Engineer: How does an antibody grip a surface where greasy methionine, leucine and proline side chains lie beside acidic loops and a lysine? That is the problem at this site on monomethylamine corrinoid protein 2 (mtmC2) from Methanosarcina mazei.

The target sequence is: MTNTEIFNKLTNAIVTQDIAGCAKLTQEALDAGISPLDIITKGLSPGMKIIGDKFEAAEIFLPQIMMSGKAMSSAMEILTPELEKTKVEGEEGTGLAITFVAEGDIHDIGHRLVTTMLGANGFDILDLGVDVLNETVIEEAAKRKGQKIILVGSALMTTSMLGQKDLMDRLREENLRDSVKCMFGGAPVSDKWIDEIGADATAENAAEAAKVALNVMK

The starting antibody Fv is: VH: QVQLVESGGGVVQPGRSLRLSCAASGFTFSSYVMHWVRQAPGKGLEWVAVISMHGDYKYSVDSVKGRFTISRDNSKNTLFLQMNSLRAEDTAVYYCARYYDYSVAFDVWGQGTTVTVSS VL: QSVLTQPPSVSAAPGQKVTISCSGSSSNIGKNAVYWYQQLPGTAPKLLIYDNNKRPSGIPDRFSGSKSGTSTTLGITGLQTGDEADYYCQSWDSSLSAFVFGGGTKLTVL

Co-folded model of the target and the binder:
């Protein structure tokens, strides 16, 4: 079975909520010598994107996205130890990633993956969770002024993007903008939006988010 | 001690409405997806509805869609099922169930409340 | 009828072993983990087995689960009169996009 065939099967397992099949295919991909990062970025994450798009389009509903999320989580249970084996032990100074989602509920599907990937790439983690007010993010950043910090926010919906602009505006008002790096991701977030609000970076998926965050923090 | 307690069941005529409640205690209610599952007399279990942790998303199975609405009030640790246009086939014991994400299981069940729909 | 198929009843004497079968399809048991619930007379269901063969804290090891292909089996050894209950298998069905249960098996301990 070619790597492309394996990736397509992984994507389909996510899209069809095949929890056991997703875990099995993930282990088979590892046994075939495929890197954990490629499994995530080429197999699993494309499936989550398809499911997110279908959910937004009202083609699927809560049960399906819950079970696709579980399929992803089952694969990550296998992949996380393998990612830790390849973890670059950063010097004490990779930095602190403060991760958060402004919306509650299902919007944490990608958030947990982003947080995991950042930790696996050497970041210290402060995971604020979901339903996080901009004021909370500002308070945590202010407490740690002088530390090497990246704020990592996720959005699933356009309304969450307006909160990203507000956060950037408040960081400037509080004289904290230069104290932190700011990265935002999620389906509606674009390079144009990042430039418009004056943030530092975006990424297409959680695995790229870790790479981008490392680069931004150099 | 983790506990779920249902209430609001009763005997009603077809076409009428009932509202079921499920009081949660002993755990952080807002951190769990919640479900309703029913059991008709002498029959097996049937999944009915699910609601997300903060209530933004909900789903009911086709047999009750448009008639039953699941909801929650996290400030009162309470899950609800609004049942409209009741039919004889809705006669059952209704259980609320906690969904434990890590095991994908209904790990805590209430004692159930009985709904009887008859002329 | 139930998506997952169980025998309506089984029986055995105290101290003996019994197995309860549950048959599904490639869209449920074949793809997804299986769960078992015990329902004692007049009570709510209780989680007995999760992820095919794992026991929650407090469930004795005389209860066991296994899965092969599209079928699953609950095993109970050292039967006690307190094990007299209805037993349900459960899985997720990817084709129906639904949580599905077996019809239940009544265990009688004689």
């Amino acid at each position: 079975m070619t790597n492309t065939e394996i990736f397509n099967k992984l994507t389909n397992a996510i899209v069809t909520q095949d929890i056991a099949g997703c875990a099995k295919l993930t282990q088979e991909a590892l046994d075939a010598g495929i890197s954990p990062l490629d499994i995530i970025t080429k197999g699993l994450s494309p499936g989550m994107k398809i499911i997110g798009d279908k959910f937004e389009a009202a083609e699927i509903f809560l049960p399906q996205i819950m079970m696709s999320g579980k399929a992803m989580s089952s694969a990550m249970e296998i992949l996380t130890p393998e990612l830790e084996k390849t973890k670059v032990e950063g010097e004490e100074g990779t930095g602190l990633a403060i991760t958060f989602v402004a919306e509650g509920d299902i919007h944490d599907i990608g958030h947990r993956l982003v947080t995991t990937m950042l930790g696996a790439n050497g970041f210290d983690i402060l995971d604020l969770g979901v339903d996080v007010l901009n004021e909370t993010v500002i308070e945590e950043a202010a407490k740690r002024k002088g530390q090497k910090i990246i704020l990592v926010g996720s959005a699933l919906m356009t309304t969450s993007m307006l909160g990203q602009k507000d956060l950037m505006d408040r960081l400037r008002e509080e004289n904290l903008r230069d104290s932190v790096k700011c990265m935002f991701g999620g389906a509606p977030v674009s390079d144009k939006w990042i430039d418009e609000i004056g943030a530092d970076a975006t990424a297409e998926n959680a695995a790229e988010a870790a790479k981008v965050a490392l680069n931004v923090m150099k | 001690q983790v506990q779920l307690v249902e209430s609001g069941g009763g005997v009603v005529q077809p076409g009428r409405s009932l509202r079921l409640s499920c009081a949660a205690s002993g755990f952080t209610f807002s951190s769990y997806v919640m479900h309703w599952v029913r059991q008709a007399p002498g029959k097996g279990l049937e999944w009915v509805a699910v609601i997300s942790m903060h209530g933004d998303y909900k789903y009911s199975v086709d047999s009750v869609k448009g008639r039953f609405t699941i909801s929650r009030d996290n400030s009162k640790n309470t899950l609800f099922l609004q049942m409209n246009s009741l039919r004889a086939e809705d006669t059952a014991v209704y259980y609320c169930a906690r969904y434990y994400d890590y095991s994908v299981a209904f790990d805590v069940w209430g004692q159930g409340t009985t709904v009887t729909v008859s002329s | 009828q139930s998506v997952l198929t169980q025998p309506p009843s089984v029986s055995a004497a105290p101290g003996q072993k019994v197995t309860i079968s549950c048959s599904g399809s490639s869209s449920n048991i074949g793809k997804n983990a299986v769960y078992w619930y015990q329902q004692l007379p007049g009570t709510a269901p209780k989680l007995l087995i999760y992820d095919n063969n794992k026991r929650p804290s407090g469930i004795p090891d005389r209860f066991s689960g296994s899965k092969s292909g599209t079928s699953t089996t609950l095993g109970i050894t050292g039967l006690q009169t307190g094990d007299e209950a209805d037993y349900y298998c459960q899985s997720w069905d990817s084709s129906l996009s639904a949580f599905v249960f077996g019809g239940g098996t009544k265990l009688t301990v004689l």

Analyst: It has to cover the nonpolar patch without stranding the charges around it. Every structure and binding effect here is computed, a judgment from a predicted interface rather than a measurement. HC and LC mark the antibody's heavy and light chains, each numbered sequentially, and residues without a chain label are the target's.

Engineer: Would LC p.Trp92Asn leave the antibody binding any differently from the start?

Analyst: Yes, far more weakly, the prediction says. LC Trp92, in CDR-L3, rests against Pro63 and Met67 on a target helix. With asparagine, no reliable binding arrangement emerges, plausibly because a small polar amide cannot cover those nonpolar side chains. The start remains our working design.

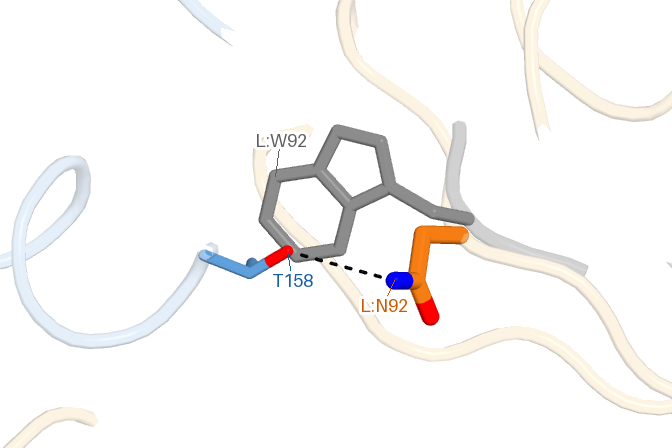
LC p.Trp92Asn with the old binder laid onto the new pose, showing the old side chain in gray, the new in orange and target Thr158 in blue. Here and below, any dashes link polar atoms that lie close in one sampled model; the discussion ignores those that don't recur across predictions.

Engineer: Imagine a version differing only by HC p.Tyr57Ile. How would its affinity compare?

Analyst: Predicted affinity is far lower. HC Tyr57, in CDR-H2, lies against Phe55, Leu62, Asp105 and Ile106, spanning helix and loop. The isoleucine version cannot be placed with confidence, which suggests that a greasy side chain here also needs the ring's reach. Tyrosine stays.

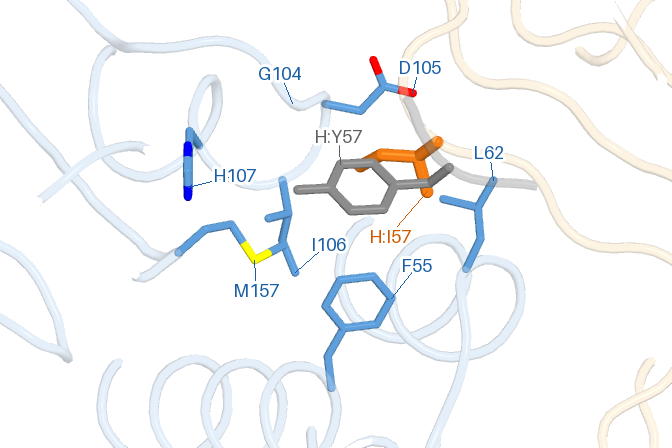
HC p.Tyr57Ile, with target residues including Phe55, Leu62, Asp105 and Ile106.

Engineer: Estimate whether LC p.Trp92Phe improves, impairs or maintains binding.

Analyst: It is expected to maintain it. Phenylalanine meets Pro63 and Met67 as tryptophan does, so a smaller ring seems sufficient. Elsewhere, gains and losses may balance: HC Thr28 reaches Asp131 and HC Ser31 reaches Val130, for instance, while HC Val50 leaves Pro63 and HC Val104 leaves Met67. The change is not kept.

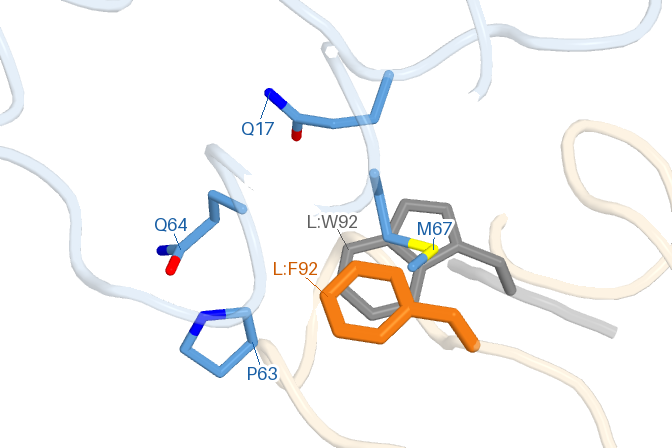
LC p.Trp92Phe, with target Gln17, Pro63, Gln64 and Met67.

Engineer: Would LC p.Trp92Tyr make any difference?

Analyst: Yes, modelled binding is stronger. The ring still covers Pro63 and Met67, and a salt bridge appears between LC Asp51 and Lys70. Tyrosine itself shows no new partner, so its own contacts don't explain its edge over the other rings. LC Tyr92 enters the working design.

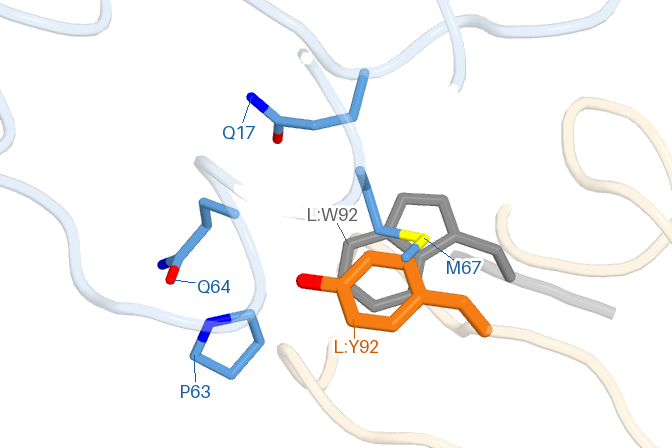
LC p.Trp92Tyr, with target Gln17, Pro63, Gln64 and Met67.

Engineer: Picture that design with HC p.Ser103Leu. How does affinity compare?

Analyst: It is computed to be much lower. HC Ser103, in CDR-H3, only grazes Lys70 and Glu77, and leucine leaves the complex without a dependable geometry. My inference is that a bulky hydrocarbon fits poorly beside those charges. We keep serine.

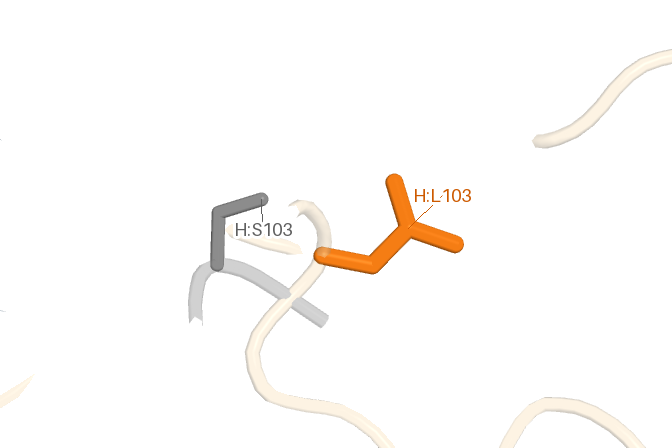
HC p.Ser103Leu, with the old binder laid onto the new pose.

Engineer: What is your estimate for LC p.Tyr92Ile?

Analyst: It is predicted to impair binding severely. LC Tyr92 covers Pro63 and Met67, whereas isoleucine gives no trustworthy placement. Tryptophan, phenylalanine and tyrosine are all accommodated, and asparagine and isoleucine are not, so this patch appears to want a flat aromatic face. Tyrosine remains.

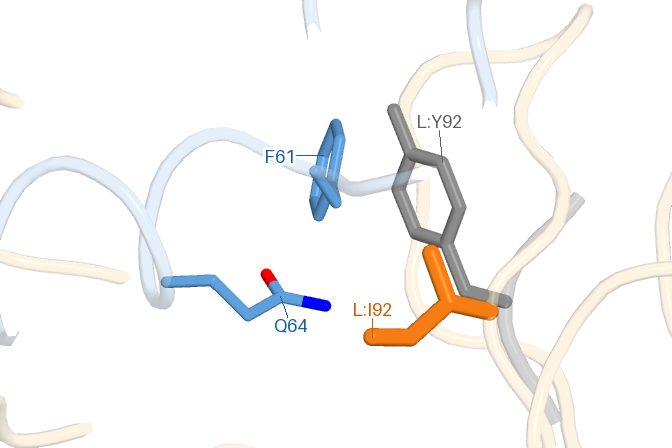
LC p.Tyr92Ile, with the old binder laid onto the new pose and target Phe61 and Gln64 drawn.

Engineer: Would HC p.Ser52Val alter binding?

Analyst: Yes, it is predicted to be far weaker. In the working design, HC Ser52 of CDR-H2 sits against Leu62. The valine complex is too uncertain to read contacts from. Losing the hydroxyl or branching close to the backbone might disturb the loop, but that is conjecture. Serine stays.

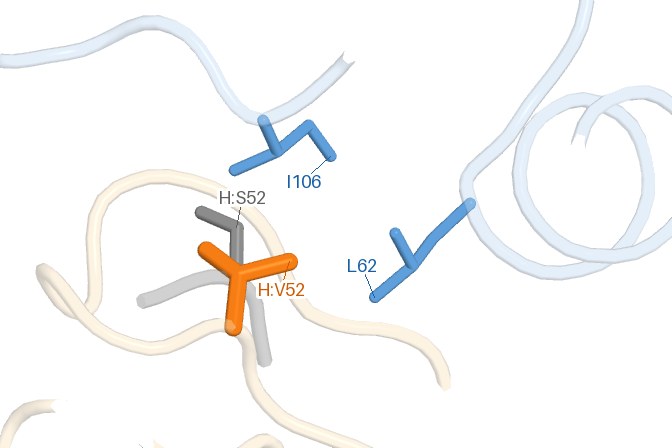
HC p.Ser52Val, with target Leu62 and Ile106.

Engineer: Suppose a round combines HC p.Met53Phe and HC p.Val104Ala. Where does affinity land?

Analyst: Higher, by the prediction. Neither old side chain holds a steady contact in the working design. HC Phe53, in CDR-H2, now leans on Asp105 and hydrogen-bonds to it through the backbone, while HC Ala104, in CDR-H3, meets Lys70. Nearby, HC His54 settles against Asp105 and Asp131, and the HC Gly55 backbone bonds to Asp105. CDR-H2 seems to fit the acidic loops more closely, though neither change can be credited alone. Both carry forward.

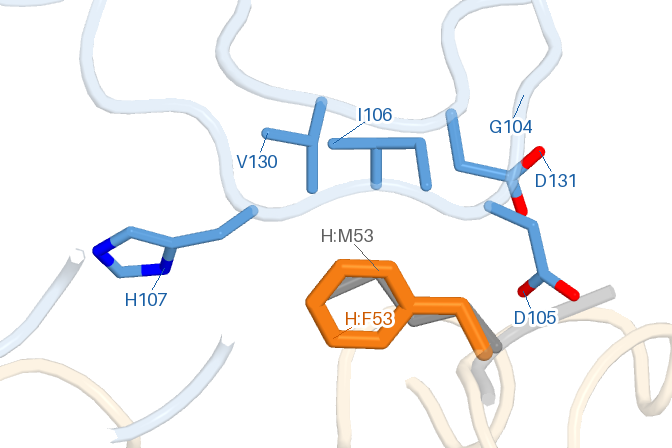
HC p.Met53Phe, with target residues including Asp105, Val130 and Asp131.

Engineer: Does LC p.Lys31Glu with LC p.Ala33Trp improve, impair or maintain binding?

Analyst: The pair is expected to impair it greatly. In CDR-L1, LC Lys31 lies against Asp18, hydrogen-bonds to the Thr16 backbone, and pairs its own backbone with those of Ile19 and Ala20. LC Ala33 has no lasting contact. The variant finds no convincing fit: glutamate could be repelled by Asp18, tryptophan could be too large, or both. Neither is kept.

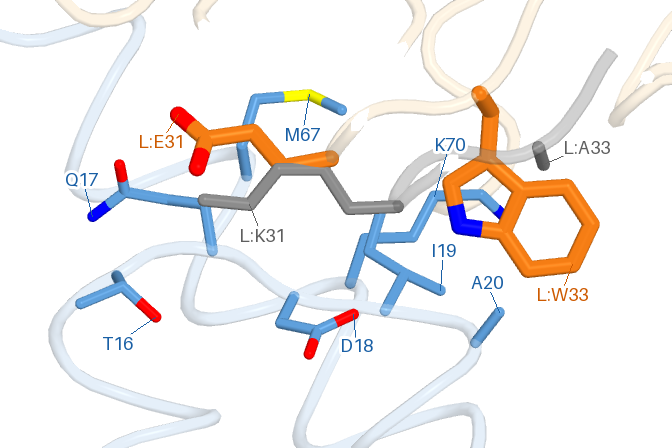
LC p.Lys31Glu and LC p.Ala33Trp, with target residues including Thr16, Asp18, Ile19, Ala20 and Lys70.

Engineer: Would HC p.Tyr59Lys plus LC p.Lys31Trp bind any differently?

Analyst: Yes, far more weakly in the prediction. HC Tyr59, in CDR-H2, covers Phe61 and Pro63, a nonpolar surface that probably suits lysine poorly. The other change removes the positive charge beside Asp18. With no reliable structure for the pair, I cannot divide the blame. The working design stands.

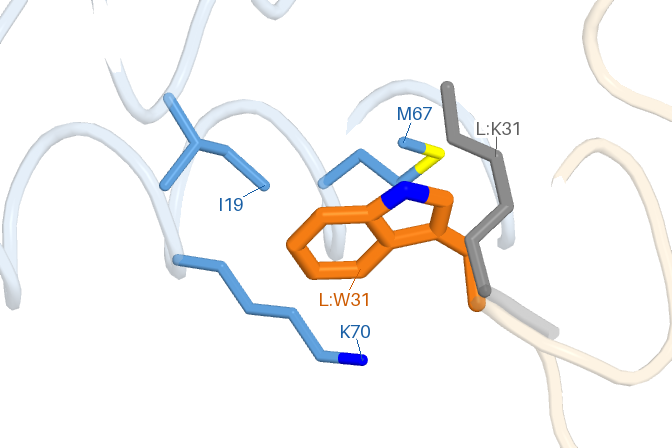
LC p.Lys31Trp, with the old binder laid onto the new pose and target Ile19, Met67 and Lys70 drawn.

Engineer: Imagine LC p.Ala33Tyr together with LC p.Phe99Trp. How would affinity compare?

Analyst: Modelled affinity is higher. Where alanine has no steady partner, LC Tyr33 reaches Ile19, Ala20, Lys70 and Ser74. In CDR-L3, LC Trp99 keeps phenylalanine's contacts with Met66 and Met67 and adds Pro63. LC Tyr92 also gains a hydrogen bond to Gln64. The larger side chains plausibly fill unused space, with the credit belonging to the pair. Both join the working design.

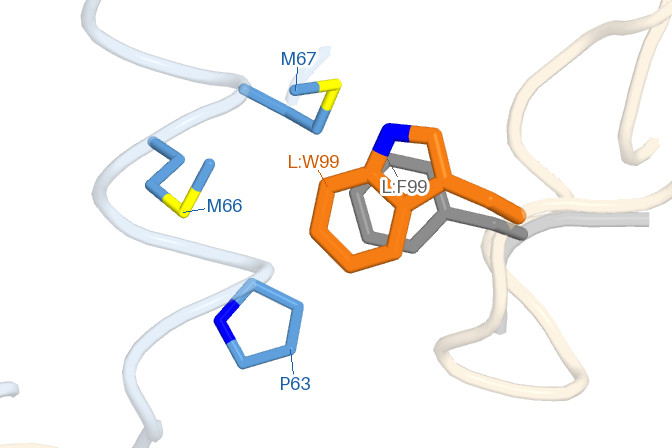
LC p.Phe99Trp, with target Pro63, Met66 and Met67.

Engineer: Estimate the effect of HC p.Tyr99Phe with LC p.Tyr33Leu.

Analyst: A slight impairment is predicted. HC Phe99, in CDR-H3, touches Met66 just as tyrosine does. LC Leu33 holds Ile19 and Lys70 but gives up Ala20 and Ser74, and the hydrogen bonds from LC Lys31 to Thr16 and LC Tyr92 to Gln64 disappear. Thinner light-chain coverage may be the cost, though this round doesn't isolate it. Both tyrosines stay.

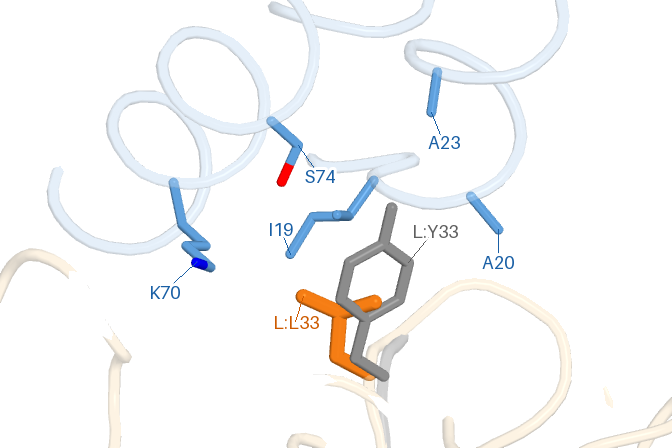
LC p.Tyr33Leu, with target Ile19, Ala20, Ala23, Lys70 and Ser74.

Engineer: Would HC p.Ser52Tyr with HC p.Tyr102Glu shift binding?

Analyst: No, predicted binding is essentially the same. HC Tyr52 keeps Leu62 and adds Ile106, but lacks the hydrogen bond to Asp105 that serine makes in this design. In CDR-H3, HC Glu102 retains the backbone bond to Lys70 while losing tyrosine's bond to Asp108 and contact with Arg112. HC Asp101 gains a salt bridge to Arg112, whereas HC Phe53 leaves Val130 and HC His54 leaves Asp105. These trades seem to cancel, and tyrosine's fit argues that size alone is not valine's problem at HC 52. Neither change is adopted.

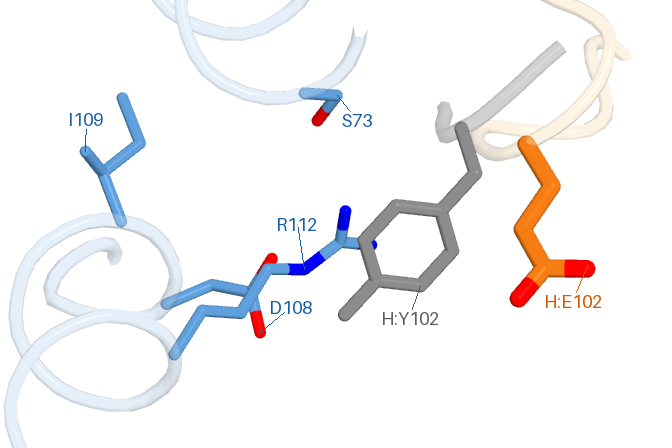
HC p.Tyr102Glu, with target Ser73, Asp108, Ile109 and Arg112.

Engineer: Consider a version differing only by HC p.Asp56Asn. What of its affinity?

Analyst: It is computed to be comparable. HC Asp56, in CDR-H2, touches Asp105 and bonds to it through the backbone, bringing like charges close. Asparagine keeps those contacts, removes the repulsion and adds a hydrogen bond. That sounds favorable, and HC Asp101 also pairs with Arg112, but LC Tyr92 loses its bond to Gln64. The contacts don't fully explain the tie. Aspartate stays.

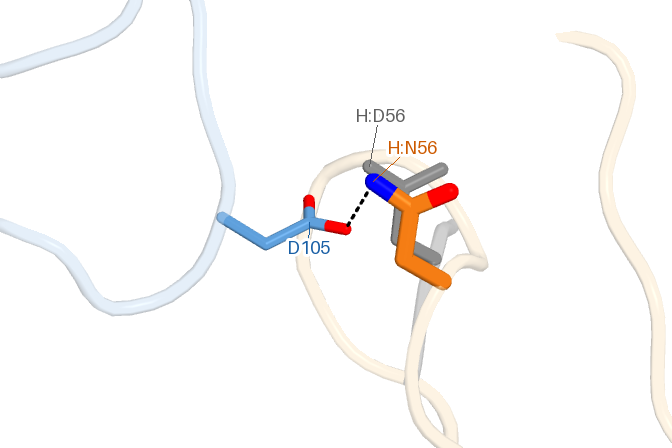
HC p.Asp56Asn, with target Asp105.

Engineer: Which design ranks highest overall?

Analyst: The one carrying HC p.Met53Phe, HC p.Val104Ala, LC p.Ala33Tyr, LC p.Trp92Tyr and LC p.Phe99Trp. Its predicted binding is far better than the start's, with moderate confidence in the modelled interface.

Its sequence is: VH: QVQLVESGGGVVQPGRSLRLSCAASGFTFSSYVMHWVRQAPGKGLEWVAVISFHGDYKYSVDSVKGRFTISRDNSKNTLFLQMNSLRAEDTAVYYCARYYDYSAAFDVWGQGTTVTVSS VL: QSVLTQPPSVSAAPGQKVTISCSGSSSNIGKNYVYWYQQLPGTAPKLLIYDNNKRPSGIPDRFSGSKSGTSTTLGITGLQTGDEADYYCQSYDSSLSAWVFGGGTKLTVL

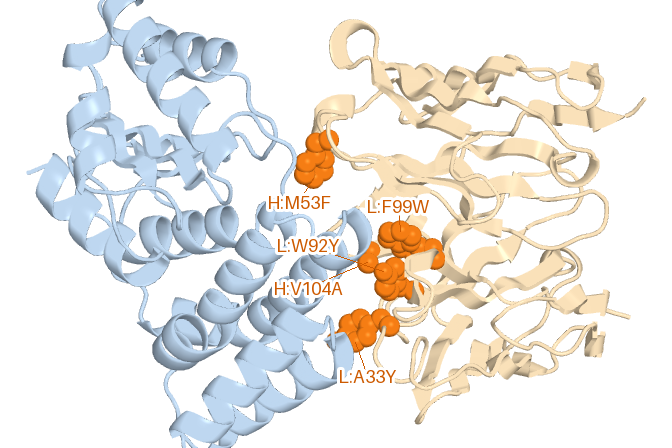
The whole final complex, with the target pale blue, the binder pale orange and side chains that differ from the start as orange spheres.

Engineer: So what does this target want from a binder?

Analyst: The predictions favor aromatic cover over Leu62, Pro63, Met66 and Met67. The clearest cases are HC Tyr57 and a ring at LC 92, preferably tyrosine. HC Tyr59 and HC Tyr99 also line that patch. LC Tyr33 with LC Trp99 is favored as a pair, as is HC Phe53 with HC Ala104.

Around the rim, the best model has polar partners: the CDR-H2 backbone and HC Ser52 at Asp105, LC Lys31 beside Asp18, and salt bridges from LC Asp51 to Lys70 and LC Lys54 to Glu77.

The predictions disfavor isoleucine at HC 57, isoleucine or asparagine at LC 92, valine at HC 52 and leucine at HC 103. Replacing LC Lys31 or HC Tyr59 also looks risky, though that evidence comes only from paired changes.